The target is an AA1-like domain-containing protein from the fungus Fusarium, and the sequence used here may be a single domain of it. The binding site combines a patch of beta strands with the surrounding loops, including a stretch near the target's N-terminus.

Target sequence: MFVPLLLLNFLLPSTLAAPHLKARDCQVKELPVSLTDAYIDGNNKNNVSFRVYSEDTETRCPPLNQDPQKNTAKPFTSKNVYACTDPSVTFSFNGDDGQLRIWINNDKGSFGGSVTITNPSSEVISTTLKCQDA

Starting design, a helical minibinder of 79 residues: MTEEERKIEAAADAYFAERMRRLRIMKENAPGGTISREIIEKSVFSNPNSLREIAEENGFDLDGFKEALRERVKAAEPL

Folding the sequences together gives this model.
Amino acid sequence: MFVPLLLLNFLLPSTLAAPHLKARDCQVKELPVSLTDAYIDGNNKNNVSFRVYSEDTETRCPPLNQDPQKNTAKPFTSKNVYACTDPSVTFSFNGDDGQLRIWINNDKGSFGGSVTITNPSSEVISTTLKCQDA
Amino acid sequence: MTEEERKIEAAADAYFAERMRRLRIMKENAPGGTISREIIEKSVFSNPNSLREIAEENGFDLDGFKEALRERVKAAEPL
């Protein structure tokens, strides 16, 4: 691929170019997380709730005011991504196979992973999210 | 436009582009639904330390930087 430097230079001759993009490779390769209080709505199996714990956050997913099981908000679908109370944590859940996908996007980087949840459980589910930037 | 405003706009362009890149990677690994403007907004503002560090390193106003990012979120299409 060829991009001539000359095209970039004539646009702002007397002003320094924008700072280099700060957002980077992950500071760590993996981010351990724990999930607790996993619950699946018996009336709509895509409606999941849980809590996420990591070194950087403790958060409820979804927030109470967006939880279709608690506040009669719109039901979840397996095709959408939803935010937790801490918006650096997002998730998608498919009630057909119990696959919960979790992402954390924070100062350390962009991390993702998945676990399977098929039953409500008081057990702690431990997993590791992997850096997706590198 | 002032030099500070020019720096803010350039930094907002760069930071927003990086956050959108992360979201596209996330979408490639998601079940195929859309990523809403609400999720884009939450992603852009979820790393307050990064926003503060950028403003400090480049010597511009943090609140102005955040506002420039809000403008880009408002203009964005869902993914």

Every structure described here, like every gain, loss or neutral result, is computed rather than measured. Each variant makes one change to the parent sequence, meaning the best design so far, and is compared with it.

The first variant makes the change M26->F in binder helix 1, where methionine rests against target V81 and W103. It is a poorer predicted binder than the starting design. No reliable bound arrangement emerges, but a rigid ring may fit this hydrophobic patch less easily than a flexible methionine. M26 stays.

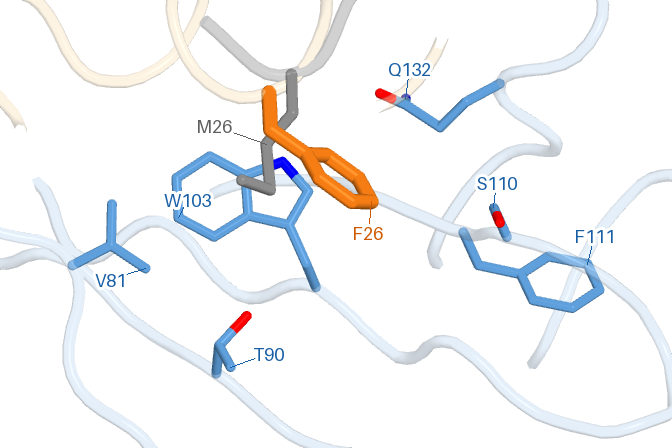
Binder M26->F near target V81, T90 and W103, with the old side chain in gray, the new one in orange and target residues in blue. Dashes in these pictures mark polar contacts in a single prediction; the discussion ignores those that don't recur across predictions.

In binder helix 3, N58->Q lengthens an asparagine that lies against target P19. The change is predicted to weaken binding and is dropped. The variant cannot be placed on the target with confidence, so contacts offer no explanation for the cost of one extra methylene group.

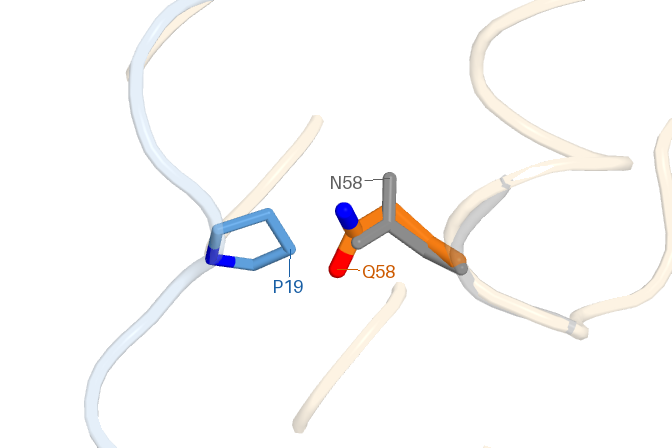
Binder N58->Q beside target P19, with the variant laid onto the earlier design's pose.

A11->W puts a large aromatic residue in binder helix 1, in place of an alanine with no consistent target contact. This is computed to be favorable. Tryptophan lies across target P19, H20 and L21, and binder A10 and A14 now meet P19 too. Binder A14 gives up target L21, and binder P31 leaves target S78 and K79. The broad indole probably outweighs these losses by covering loop surface that alanine cannot reach. W11 joins the parent sequence.

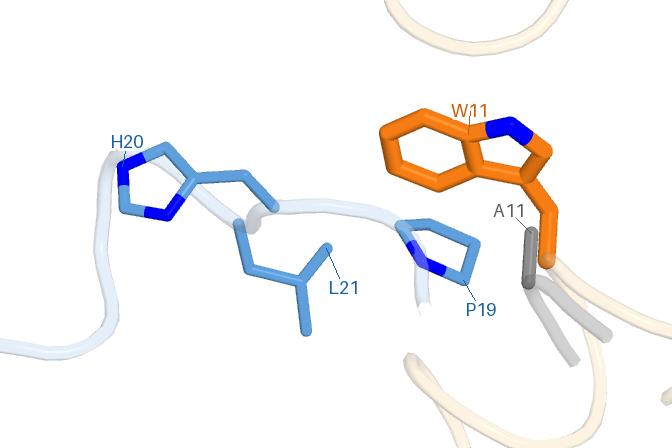
Binder A11->W with target P19, H20 and L21.

At the same binder position, W11->L exchanges the ring spanning target P19, H20 and L21 for a branched aliphatic side chain. The change is predicted to diminish binding. Leucine only grazes target H20, binder A14 shifts from target P19 back to L21, and binder I39 loses target V81. Hydrophobicity alone seems insufficient without the reach and flat face of tryptophan, which is kept.

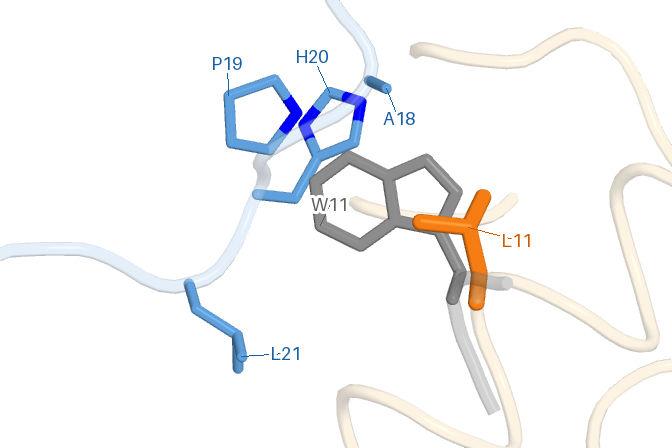
Binder W11->L with target A18, P19, H20 and L21.

R22->L replaces an arginine in binder helix 1 that hydrogen-bonds to the target backbone at A23, N106 and G109 and sits against G109 and S110. The result is a much poorer predicted binder, with no dependable model of the complex. Arginine can donate hydrogen bonds to separate segments of the target at once, and the inability of leucine's side chain to make any likely explains the drop. R22 remains.

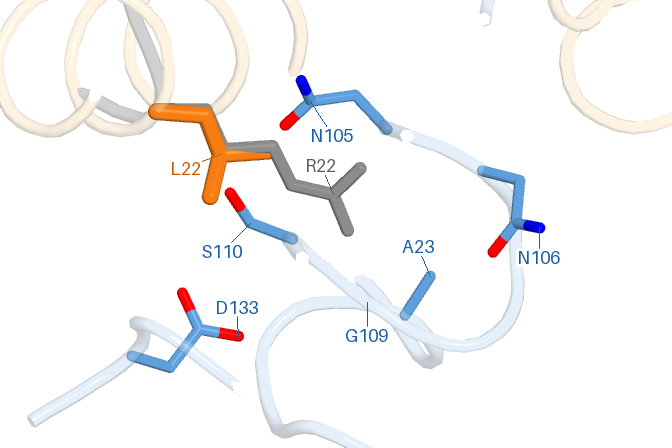
Binder R22->L, laid onto the earlier design's pose, among target A23, N105, N106, G109 and S110.

The neighboring binder arginine forms a salt bridge with target D133 and a hydrogen bond to the backbone of target R24. Reversing its charge with R21->E is computed to be strongly unfavorable. Where the variant would sit is uncertain, but glutamate presumably forfeits both interactions and may repel target D133. The parent sequence keeps R21.

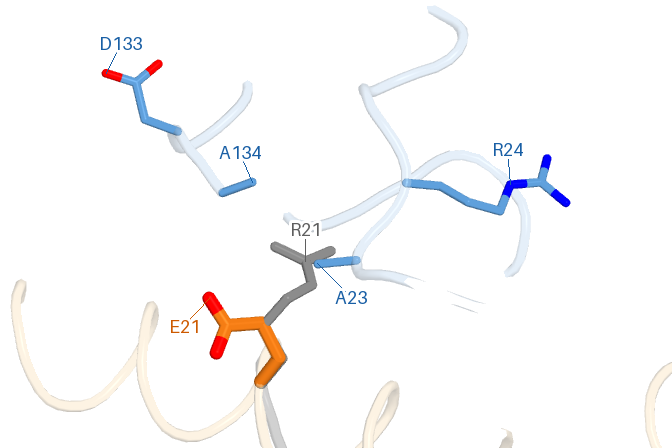
Binder R21->E near target A23, R24 and D133.

E18->Y, also in binder helix 1, substitutes tyrosine for a glutamate nestled against target L21 and R24. It is predicted to weaken binding greatly and is discarded. Although there is no trustworthy pose to inspect, a plausible reading is that the ring crowds this spot while removing a negative charge that complements target R24.

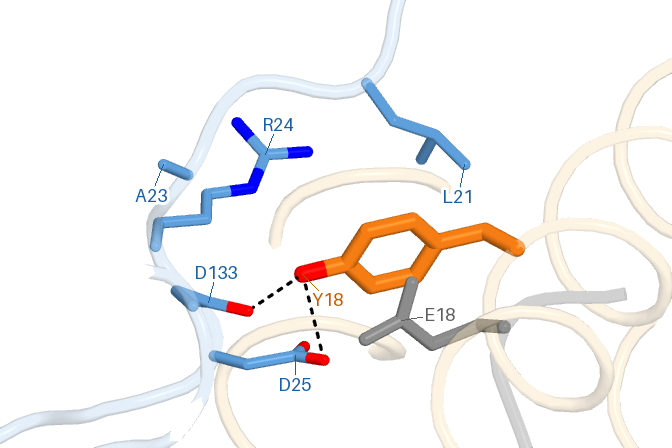
Binder E18->Y near target L21, R24, D25 and D133.

With W11->H, a smaller, more polar ring replaces the binder tryptophan covering target P19, H20 and L21. This variant is a far poorer predicted binder, and its placement is unresolved. Taken with alanine and leucine, it suggests that the loop favors a large, mostly nonpolar face, and that aromatic character alone is not enough. W11 is retained.

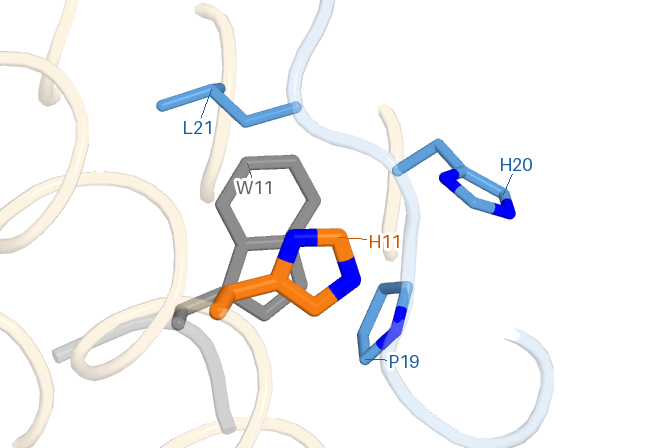
Binder W11->H with target P19, H20 and L21.

In binder helix 2, I39->V trims one carbon from an isoleucine touching target V81, Y82 and A83. The change is computed to be unfavorable. Valine only brushes V81 and A83 and no longer reaches Y82. Binder I35 gains contact with target V81, but this apparently does not make up for the looser packing, so I39 stays.

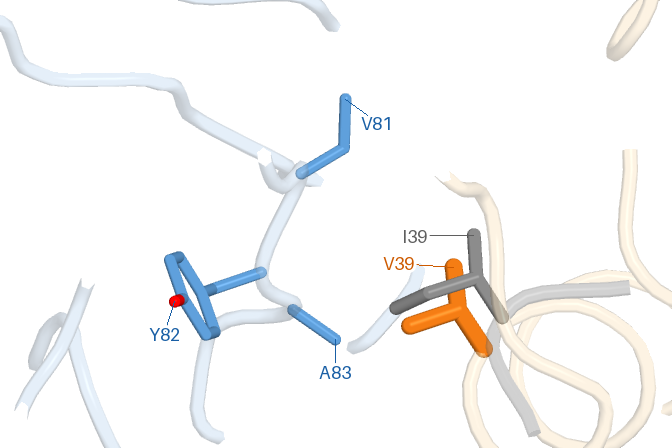
Binder I39->V with target V81, Y82 and A83.

R19->Q puts a neutral amide in binder helix 1, replacing an arginine that only just reaches target N105. It is predicted to boost binding substantially. Glutamine holds no consistent target contact in this variant's model, so direct contacts do not explain the gain. One possibility is relief from carrying a long, unpaired positive side chain near binder R22. Q19 is carried forward with W11.

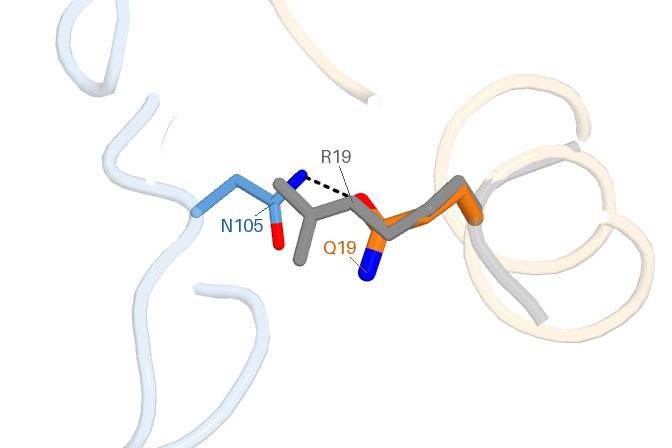
Binder R19->Q beside target N105.

E38->D shortens an acidic residue in binder helix 2 that has only a glancing contact with target Q66. Predicted binding is essentially unchanged. Aspartate finds no regular partner, and a salt bridge between binder E18 and target R24 disappears without evident cost. Position 38 seems peripheral, and the parent sequence is left as it is.

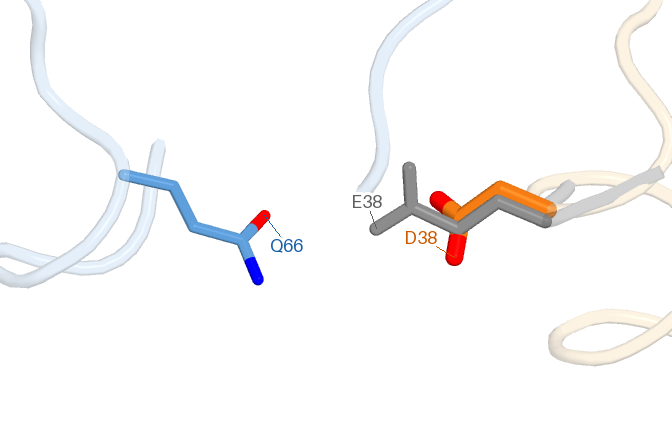
Binder E38->D beside target Q66.

In the loop after binder helix 1, G33->I adds a side chain to a glycine whose backbone hydrogen-bonds to that of target K79. This is predicted to strengthen binding. Isoleucine settles against target V81 and W103, while binder T34 takes over the backbone bond to K79. Binder A30 meets target R101 as binder N29 loses its hydrogen bond there, and binder Y15 leaves target L21. The likely benefit is fuller burial of the hydrophobic patch that binder M26 also touches, with the backbone link preserved. I33 enters the parent sequence.

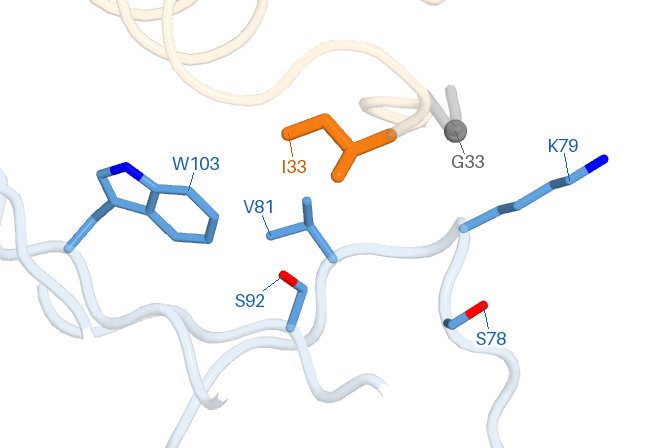
Binder G33->I among target K79, V81, S92 and W103.

I25->L moves the branch point of a side chain in binder helix 1 that leans on target Q132. The computed effect is neutral. Leucine touches both target Q132 and D133, while binder K42 loses contact with target A83. This polar part of the site appears to tolerate either shape, and I25 is kept.

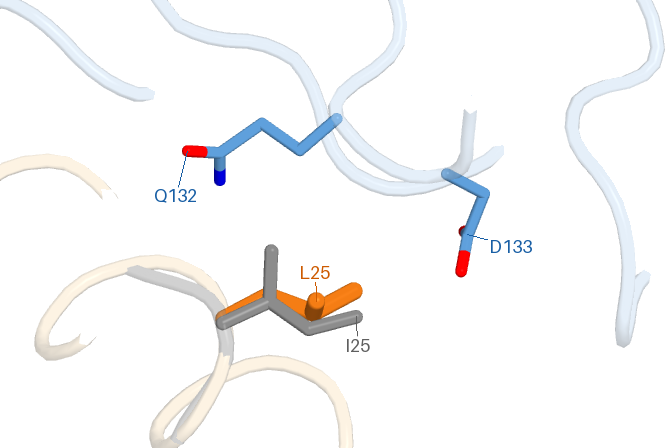
Binder I25->L with target Q132 and D133.

In binder helix 2, S46->L enlarges a serine lying against target P87 and S88. The variant is a poorer predicted binder. Leucine touches the same residues, but hydrogen bonds are lost elsewhere: from binder R21 and R22 to the target backbone at R24 and A23, and from binder Q19 to target N105, a bond present in the current parent's model. Binder R22 does gain a salt bridge with target D133. The extra bulk may nudge the binder out of its preferred alignment, and S46 remains.

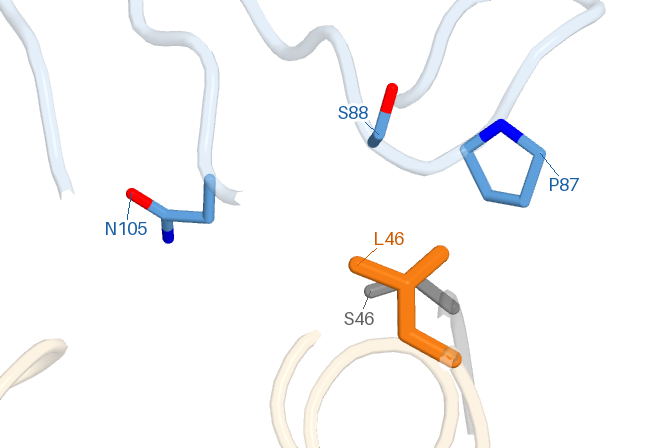
Binder S46->L with target P87, S88 and N105.

I35->L alters a binder loop residue that skims target V81. Binding is predicted to stay about level. Leucine sits more fully against V81, but binder I39 loses target A83, so the two effects may cancel. The change is not adopted.

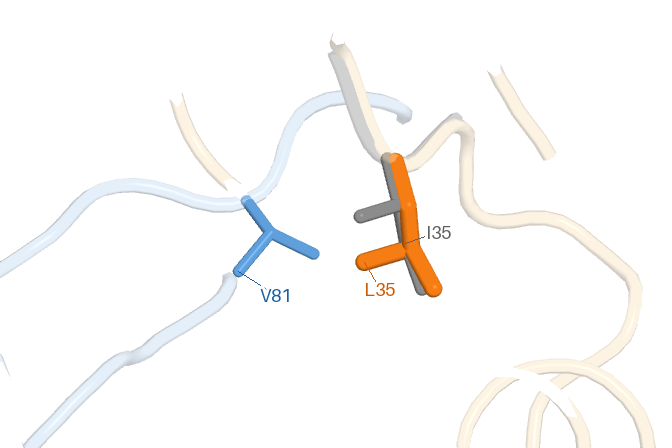
Binder I35->L beside target V81.

S43->H introduces an imidazole ring in binder helix 2, where serine makes marginal contact with target N105. The change is computed to be neutral. Histidine rests against N105 and hydrogen-bonds to it, and binder S46 gains a hydrogen bond to the same residue. These bonds may merely replace ones made with water, a common reason why added polar contacts bring no benefit. S43 stays.

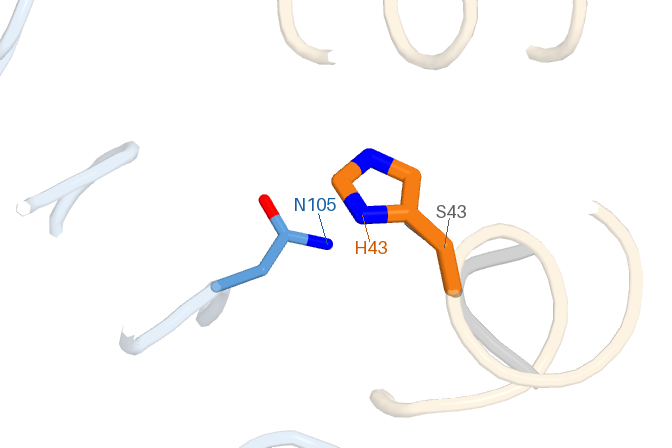
Binder S43->H beside target N105.

The best design overall combines A11->W, R19->Q and G33->I. It is a far better predicted binder than the starting design, and its interface is modelled with confidence.

Final sequence: MTEEERKIEAWADAYFAEQMRRLRIMKENAPGITISREIIEKSVFSNPNSLREIAEENGFDLDGFKEALRERVKAAEPL

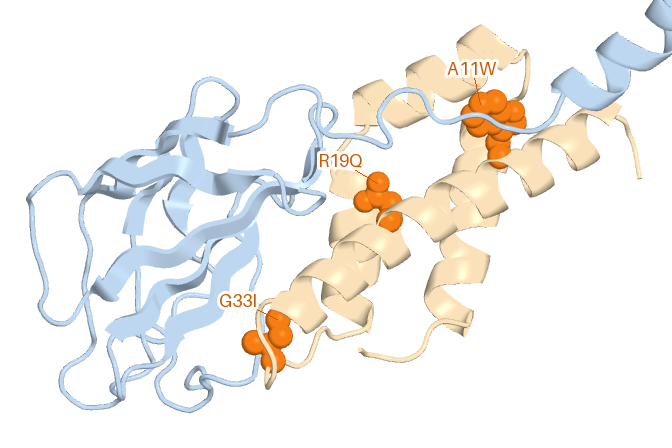
The whole final complex, with the target in pale blue, the binder in pale orange and the side chains that differ from the start as orange spheres.

Against this target, the predictions favor a binder that covers two hydrophobic areas. The target loop from P19 to L21 is best served by tryptophan at binder position 11. The surface around target V81, A83 and W103 suits aliphatic side chains: flexible methionine at binder position 26 and isoleucine at 33 and 39. Between these areas, binder helix 1 supplies the polar interactions, with E18 beside target R24, R21 paired with target D133, and R22 bonding to the target backbone. Neutral glutamine is preferred to arginine at binder position 19, small serine to leucine at 46, and asparagine to glutamine at 58, while positions 25, 35, 38 and 43 tolerate the alternatives tried.

The predictions argue against smaller side chains at binder positions 11 and 39 and phenylalanine at 26. The largest computed penalties come from histidine at 11, tyrosine at 18, a reversed charge at 21 and a nonpolar leucine at 22.